Researcher: The target is 2-aminomuconate deaminase from Mycobacteriaceae: MTISYSSPEVGYLDQTAFKKLGFTQNVWAGDTLYLSGIAPFTGGDPEFVVEGIGSMKEQAAFILDILLKLLEAEGLTYSNLVALTVYVTSSEEFFGVAPLLVEAFGDRAPTQTLVGVSELAHPEQRIEITAIAVRG

The starting binder is an antibody Fv: VH: QVQLQESGPGLVKPSQTLSLTCSFSGFSGTPSSVEIGWIRQPSGKGLEWLAHINHKDEKYYNPSLKSRLTISKDTSKNQVSLKITSVTAADTAVYFCARITVIRRALLSWGQGTLVTVSS VL: DIQMTQSTSSLSASVGDRVTITCRASQSAHGKVNWYQQKPGKAVKLLIYWADSLVSGVPSRFSGSGSGTDYTLTISSLQQEDFATYFCQQEQDNRYTFGQGTKLEIK

This is the structural model for those sequences.
Amino acid sequence: MTISYSSPEVGYLDQTAFKKLGFTQNVWAGDTLYLSGIAPFTGGDPEFVVEGIGSMKEQAAFILDILLKLLEAEGLTYSNLVALTVYVTSSEEFFGVAPLLVEAFGDRAPTQTLVGVSELAHPEQRIEITAIAVRG
Amino acid sequence: QVQLQESGPGLVKPSQTLSLTCSFSGFSGTPSSVEIGWIRQPSGKGLEWLAHINHKDEKYYNPSLKSRLTISKDTSKNQVSLKITSVTAADTAVYFCARITVIRRALLSWGQGTLVTVSS
Amino acid sequence: DIQMTQSTSSLSASVGDRVTITCRASQSAHGKVNWYQQKPGKAVKLLIYWADSLVSGVPSRFSGSGSGTDYTLTISSLQQEDFATYFCQQEQDNRYTFGQGTKLEIK
């Protein structure tokens, strides 16, 4: 089984963030792609800039856009997704965001676990999504 | 982007309480998310961290000074205050506030500083 | 609790020189050492964070290196505006300590 690592440059975090915080964005194990949790951030050099402050919907839209770009960097698309875990600071606010997921995934939605948490990495962050994809 | 300005009394008599205020502006999001630290510098000497307060209102103090220090945040005024009790001549310094970045905890943006002299 | 030592308090150099400023931690700082520039009448400026990462907008002639207890700031070709005092700083467990500073002066 081949394991490969990449953190594609897609308008997300600066490369120093991956190095200094000790994680890789994309990791292949055979035909399975594991993606680190995507936060609604840019930068990290040293300041993380929160995209969509005040709106979980805007934060989710940013995360979905980054997710797509990370998949496309591997020759994949949303239809290769098999599992999502969604971490939110308010499950009630998330139900207003769900139409974005319907629009993105259509008939090929991955599995989903929704988890309410008391905090995420940044005080203005309301949502984070981690994902697993497979080669088609 | 975040702007910081210190204000203080200029002159304080020994044994009194020194009160300092850091006014912050230009931040994104809520004022509670802004994290501020206090650093001082006696004339011709190095920098000494005093205290800071994070976005959860958790307070951290220099252990050698902890019994004399109180830091607090007033989000309605966009201010962080530091009090130093029982001052002596050793407390004469320029006092700076600085914004601390979330996660990395770097002192990214600094105010210009305010001189406080402790004298009879 | 970690002490930061800059053994050189003052350093003379000329424009165009390569300058190295050193900093030693009393125990491992785990690469979490930052470097600051201070000029009279100006706000203190963060140059390098976490040993070797350059803050956006800082000139590329500044670089940092080090690990464990030993850290350096290097200016590869000194400019007139680089004459200032430089401080190293570590943070662990929400406690900050600074080195004593190294003043860089015109020779």
């Amino acid at each position: 089984m081949t394991i490969s690592y990449s953190s594609p440059e897609v308008g997300y975090l600066d490369q120093t963030a991956f190095k200094k915080l000790g994680f890789t964005q994309n990791v292949w194990a055979g035909d399975t792609l594991y993606l680190s949790g995507i936060a609604p951030f840019t930068g990290g050099d040293p300041e993380f800039v929160v995209e969509g402050i005040g709106s979980m919907k805007e934060q989710a839209a940013f995360i979905l856009d980054i997710l797509l770009k990370l998949l496309e960097a591997e020759g994949l698309t949303y239809s290769n997704l098999v599992a999502l875990t969604v971490y939110v600071t308010s499950s009630e606010e998330f139900f207003g965001v769900a139409p974005l997921l319907v629009e993105a995934f259509g008939d090929r939605a991955p599995t989903q676990t929704l988890v309410g948490v008391s905090e995420l990495a940044h005080p203005e962050q309301r949502i984070e999504i981690t994902a697993i994809a497979v080669r088609g | 982007q975040v702007q910081l300005q210190e204000s203080g009394p200029g002159l304080v008599k020994p044994s009194q309480t020194l009160s300092l205020t850091c006014s912050f502006s230009g931040f994104s999001g809520t004022p509670s998310s802004v994290e501020i630290g206090w650093i001082r510098q006696p004339s011709g000497k190095g920098l000494e961290w005093l205290a800071h307060i994070n976005h959860k209102d958790e307070k951290y103090y220099n252990p050698s000074l902890k019994s004399r220090l109180t830091i607090s945040k007033d989000t309605s005024k966009n201010q962080v205050s530091l009090k130093i009790t029982s001052v002596t001549a050793a407390d004469t310094a320029v006092y700076f506030c600085a914004r601390i970045t979330v996660i990395r905890r770097a002192l990214l943006s600094w105010g210009q500083g305010t001189l406080v002299t402790v004298s009879s | 609790d970690i002490q930061m030592t800059q053994s050189t308090s003052s350093l003379s150099a000329s424009v165009g020189d390569r300058v190295t400023i050193t900093c030693r931690a009393s125990q491992s700082a785990h690469g979490k050492v930052n470097w600051y520039q201070q000029k009279p009448g100006k706000a203190v400026k963060l140059l390098i964070y976490w040993a070797d990462s350059l803050v956006s907008g800082v000139p590329s002639r500044f670089s940092g290196s080090g690990s464990g207890t030993d850290y350096t700031l290097t200016i590869s070709s000194l400019q007139q505006e680089d004459f200032a005092t430089y401080f190293c700083q570590q943070e662990q467990d929400n406690r900050y300590t600074f080195g004593q500073g190294t003043k860089l002066e015109i020779k």

How does it sit?

Modeller: All structures and binding effects here are computed rather than measured. HC and LC mark the binder's heavy and light chains, each numbered sequentially.

The HC CDR3 loop lies across target Leu21, Pro46, Glu47, Phe48, His122 and Pro123. Nearby, HC Thr30 and HC Ser33 hydrogen-bond to target Glu124. LC Tyr49 rests against target Asp45 and Pro46, and LC Trp50 against target Lys20 and Leu21. Salt bridges join HC Lys56, HC Arg99 and LC Asp52 to target Glu119, Glu47 and Lys20, respectively. Each trial is compared with the parent, the best design so far.

Researcher: What does isoleucine in place of HC Thr101, in CDR3, do?

Modeller: Predicted binding is improved, and the replacement is kept. Threonine lies against target Glu47, while isoleucine also reaches Pro46. Covering the nonpolar proline ring with a hydrocarbon side chain probably accounts for the gain.

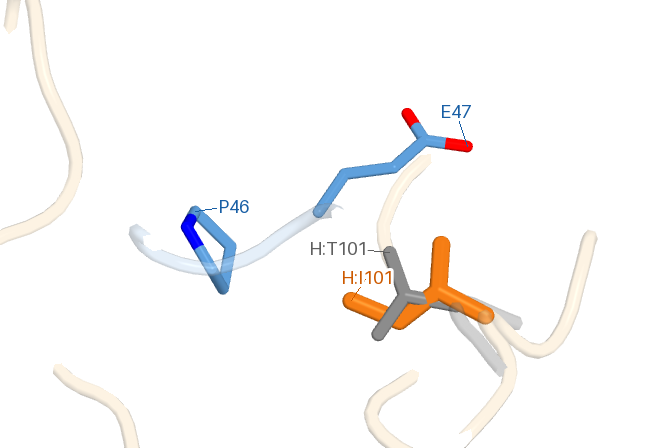
Isoleucine (orange) in place of HC Thr101 (gray), with target Pro46 and Glu47 in blue. The close-ups each come from a single predicted structure, whose polar contacts are dashed; a bond that most other predictions lack is treated as absent in the text.

Researcher: And lysine in place of HC Thr30, in CDR1?

Modeller: Predicted binding is essentially unchanged, so threonine stays. The backbone hydrogen bond to target Glu124 survives, but the side-chain bond disappears and lysine forms no salt bridge. The hydroxyl seems dispensable.

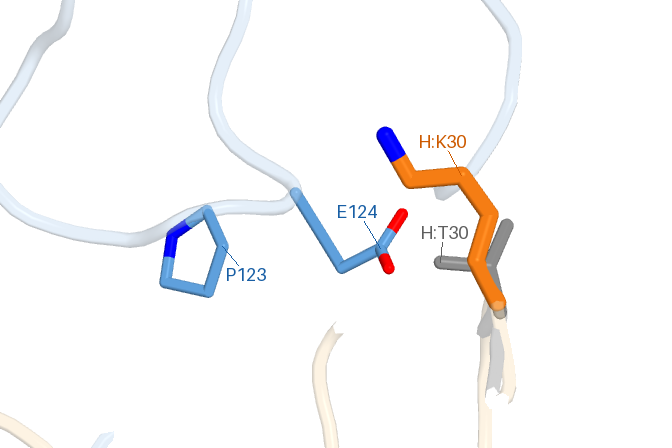
Lysine in place of HC Thr30, with target Pro123 and Glu124.

Researcher: How about arginine in place of HC Ser33, in the same loop?

Modeller: That design is predicted to bind more weakly and is dropped. Both residues touch target Pro123 and Glu124. Arginine trades serine's hydrogen bond to Glu124 for a salt bridge and bonds to the Pro123 backbone, while LC Tyr49 loses its hydrogen bond to target Thr16. Confining and desolvating a long, charged side chain may cost more than the new contacts repay.

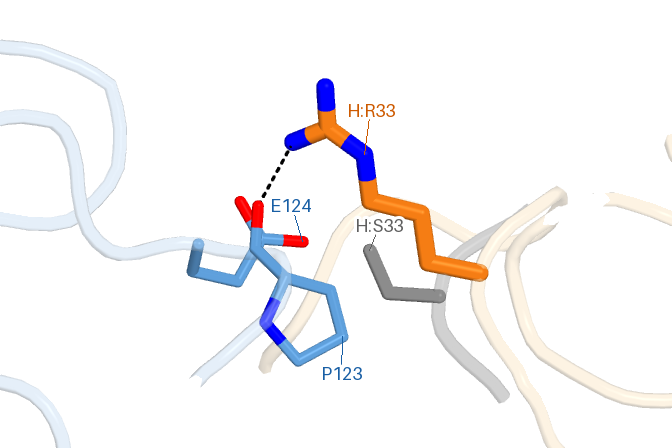
Arginine in place of HC Ser33, with target Pro123 and Glu124.

Researcher: What follows from phenylalanine in place of HC Arg104, in CDR3?

Modeller: A predicted gain, which makes this the parent. Arginine hydrogen-bonds to the backbone of target Gly44 and touches Pro46 and Phe48. Phenylalanine gives up that bond but contacts all those residues, plus target Lys20 and Leu21. The LC Tyr49 bond to target Thr16 goes here too, so burying this largely nonpolar patch apparently outweighs the lost hydrogen bonds.

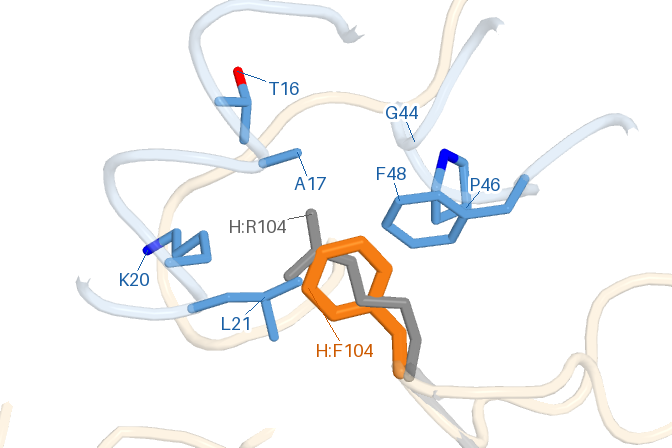
Phenylalanine in place of HC Arg104, with target Lys20, Leu21, Gly44, Pro46 and Phe48.

Researcher: And leucine in place of HC Ala106, further along?

Modeller: This is expected to enhance affinity, and it is carried forward. In the parent, alanine no longer makes a consistent target contact, whereas leucine reaches target Pro46. LC Val55 loses its contact with that proline, but the longer side chain plausibly covers the ring better.

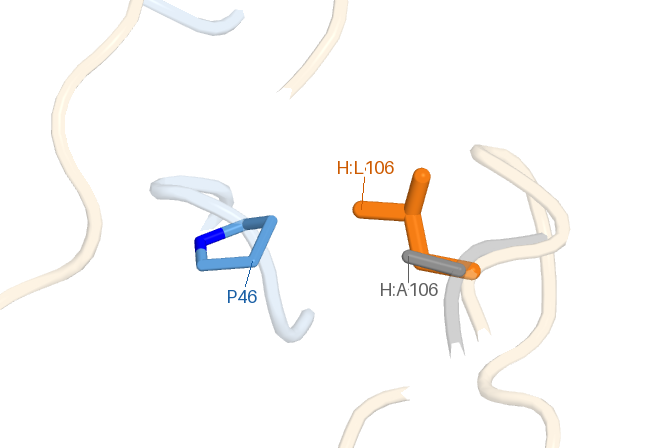
Leucine in place of HC Ala106, with target Pro46.

Researcher: What about glycine in place of neighbouring HC Arg105?

Modeller: The predicted loss is large, so arginine stays. Neither residue holds a contact with the target. Yet HC Ser33 loses its hydrogen bond and packing with target Glu124, and HC Ile101 comes away from target Pro46. Glycine may loosen CDR3, or arginine may support the loop's shape.

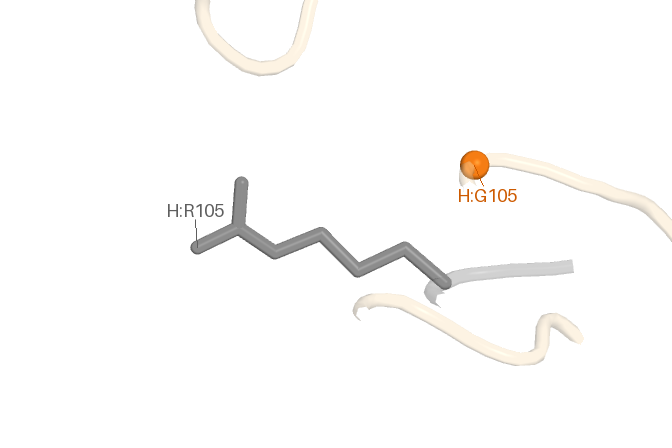
Glycine in place of HC Arg105, with no target residue near enough to draw.

Researcher: How does valine in place of HC Leu108, also in CDR3, fare?

Modeller: Predicted binding is about the same, and the parent stands. Leucine touches target Glu47, which the shorter valine does not reach, and LC Tyr49 stops resting on target Thr16. These contacts appear to contribute little.

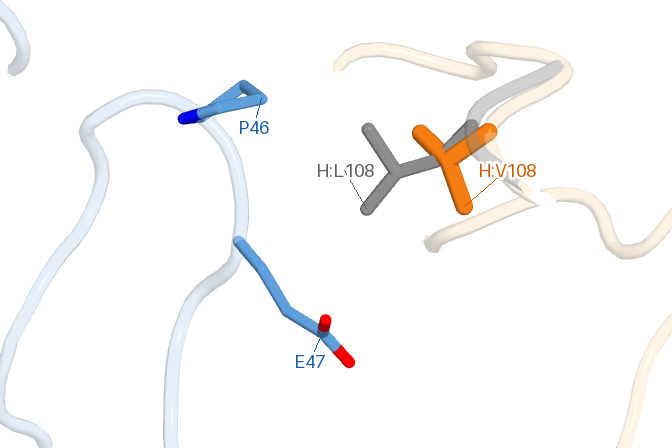
Valine in place of HC Leu108, with target Pro46 and Glu47.

Researcher: And phenylalanine in place of HC Ile101?

Modeller: It is expected to reduce affinity sharply, so isoleucine remains. The ring keeps the contacts with target Pro46 and Glu47 and adds Phase48-side packing, against Phe48. LC Val55 regains target Pro46, and LC Ser56 forms a backbone hydrogen bond with target Asp45. However, HC Val102 leaves target Pro123, LC Trp50 leaves target Leu21, and LC Tyr49 loses its hydrogen bond to Asp45. The ring is probably too bulky and shifts the surrounding interface.

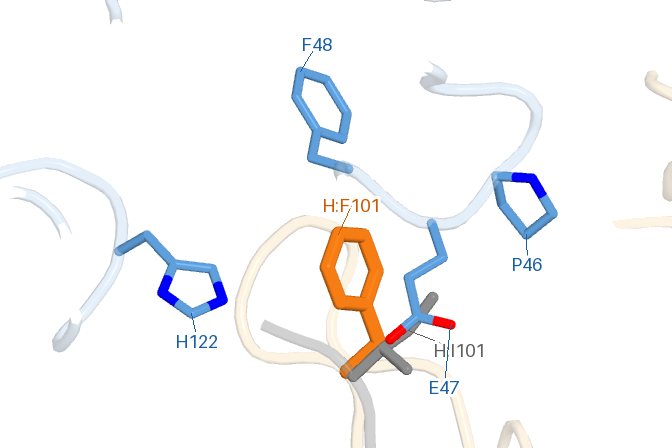
Phenylalanine in place of HC Ile101, with target Pro46, Glu47, Phe48 and His122.

Researcher: What does tryptophan in place of LC Tyr49, a framework residue, do?

Modeller: It leaves predicted binding roughly unchanged and is not kept. Both rings lie against target Thr16, Asp45 and Pro46. Tryptophan adds target Lys20 but lacks the hydrogen bond to Asp45, and LC Trp50 slips off target Leu21. The gains and losses may cancel.

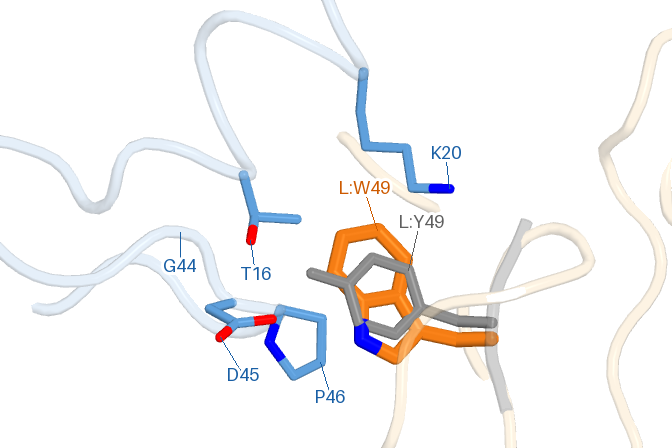
Tryptophan in place of LC Tyr49, with target Thr16, Lys20, Asp45 and Pro46.

Researcher: And threonine in place of HC Ser28, in CDR1?

Modeller: No clear change in binding is predicted, so serine stays. Either residue only grazes target Ile53, and the extra methyl group seems to find little to cover.

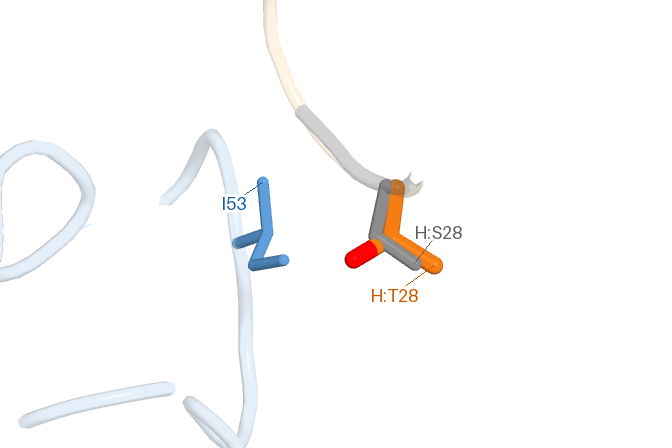
Threonine in place of HC Ser28, with target Ile53.

Researcher: What about phenylalanine in place of HC Ser28?

Modeller: Predicted binding again holds level, and the parent is retained. The ring merely brushes target Ile53 and Glu124. With small and large side chains faring alike, this position looks peripheral.

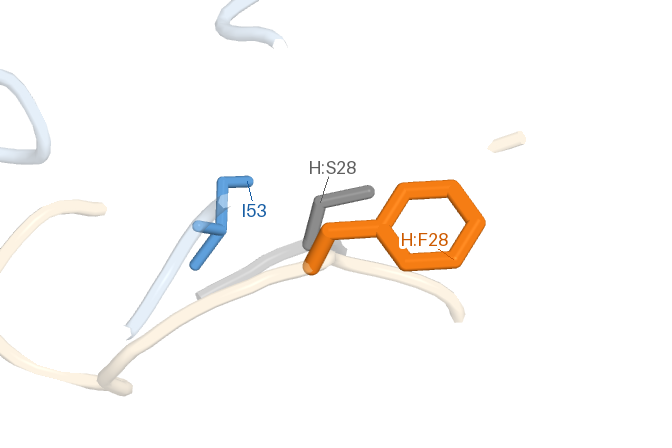
Phenylalanine in place of HC Ser28, with target Ile53.

Researcher: How does the trial with asparagine in place of HC Lys56, in CDR2, go?

Modeller: Expected affinity is much the same, so lysine remains. Its packing and salt bridge with target Glu119 give way to a hydrogen bond from asparagine, and HC His55 also bonds to that glutamate. Neutral hydrogen bonds can apparently stand in for the charge pair.

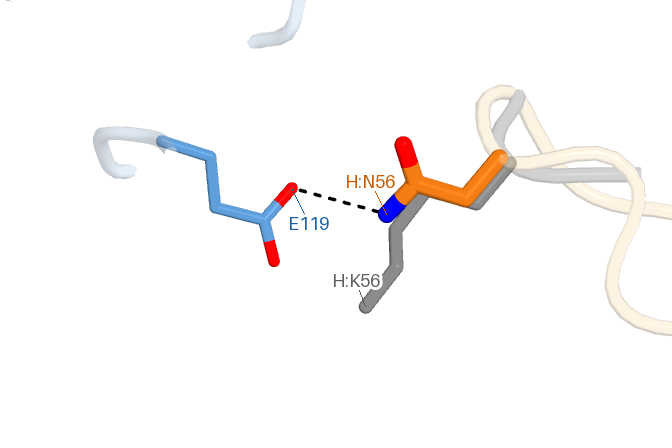
Asparagine in place of HC Lys56, with target Glu119.

Researcher: And arginine in place of HC Phe104, restoring the starting residue?

Modeller: Predicted binding is reduced, and phenylalanine stays. Arginine hydrogen-bonds to the backbone of target Gly44 and Pro46 and still touches Pro46 and Phe48, but lets go of Lys20 and Leu21. HC Ile103 exchanges target Leu21 for Phe41, and LC Tyr49 hydrogen-bonds to target Thr16 instead of packing against it. This supports the inference that nonpolar coverage matters more here than polar bonds.

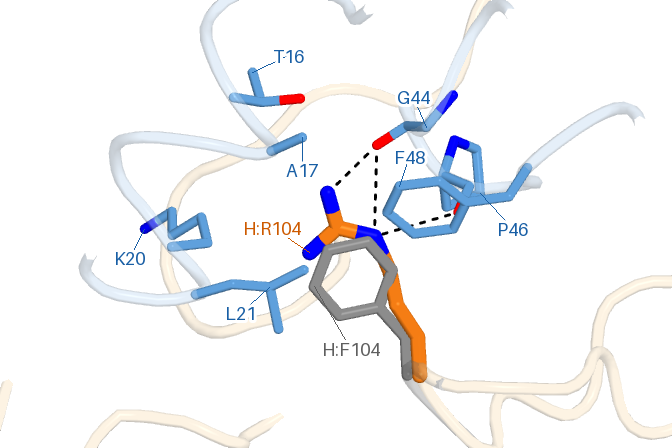
Arginine in place of HC Phe104, with target Lys20, Leu21, Gly44, Pro46 and Phe48.

Researcher: What does glutamine in place of HC Glu35, in CDR1, do?

Modeller: There is no appreciable predicted gain or loss, so glutamate is retained. Neither side chain engages the target steadily, which may be why removing the charge matters little.

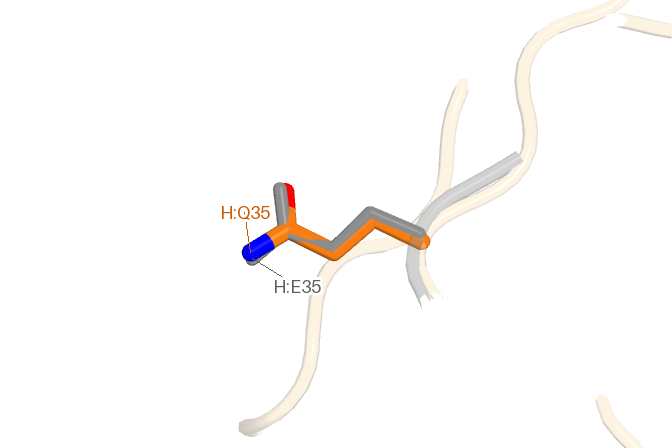
Glutamine in place of HC Glu35, with no target residue near enough to draw.

Researcher: And asparagine in place of HC Arg99, in CDR3?

Modeller: It is predicted to bind about as tightly as the parent, which stands. The salt bridge to target Glu47 vanishes with nothing in its place, HC Leu108 leaves Glu47, and LC Tyr49 leaves target Thr16. The contacts do not explain why these losses are tolerated.

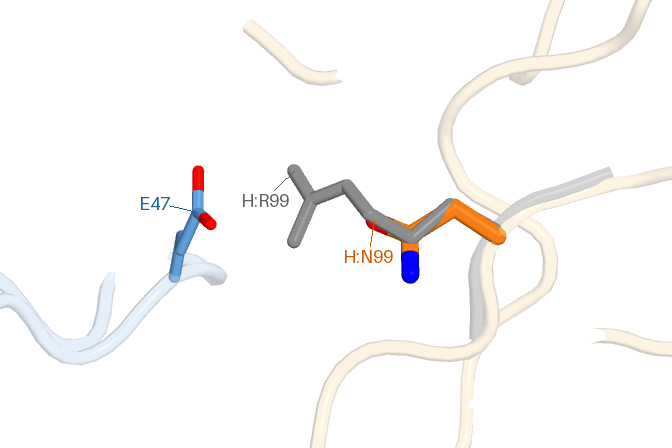
Asparagine in place of HC Arg99, with target Glu47.

Researcher: Which design is best overall?

Modeller: The one carrying HC Ile101, HC Phe104 and HC Leu106: VH: QVQLQESGPGLVKPSQTLSLTCSFSGFSGTPSSVEIGWIRQPSGKGLEWLAHINHKDEKYYNPSLKSRLTISKDTSKNQVSLKITSVTAADTAVYFCARIIVIFRLLLSWGQGTLVTVSS VL: DIQMTQSTSSLSASVGDRVTITCRASQSAHGKVNWYQQKPGKAVKLLIYWADSLVSGVPSRFSGSGSGTDYTLTISSLQQEDFATYFCQQEQDNRYTFGQGTKLEIK

It is predicted to bind far more tightly than the starting design, and its interface is modelled with confidence.

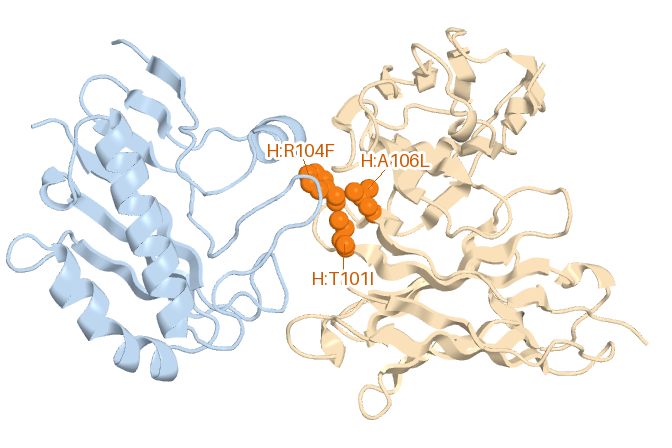
The final complex, with the target pale blue, the binder pale orange and the replaced side chains as orange spheres.

Researcher: So what does this target want from a binder?

Modeller: The predictions favor well-fitted nonpolar side chains over target Pro46, Leu21 and Phe48. That means a branched aliphatic residue at HC 101, an aromatic ring at HC 104 extending to target Lys20 and Leu21, and leucine's reach at HC 106. They also favor keeping the small, polar HC Ser33 beside target Glu124, and HC Arg105 despite its lack of steady contacts.

The replacements tried at HC 28, 30, 35, 56, 99 and 108 and at LC 49 make little predicted difference, even where a salt bridge is lost. The predictions argue against arginine at HC 33 or HC 104, and most strongly against phenylalanine at HC 101 or glycine at HC 105, both of which disturb contacts elsewhere in the interface.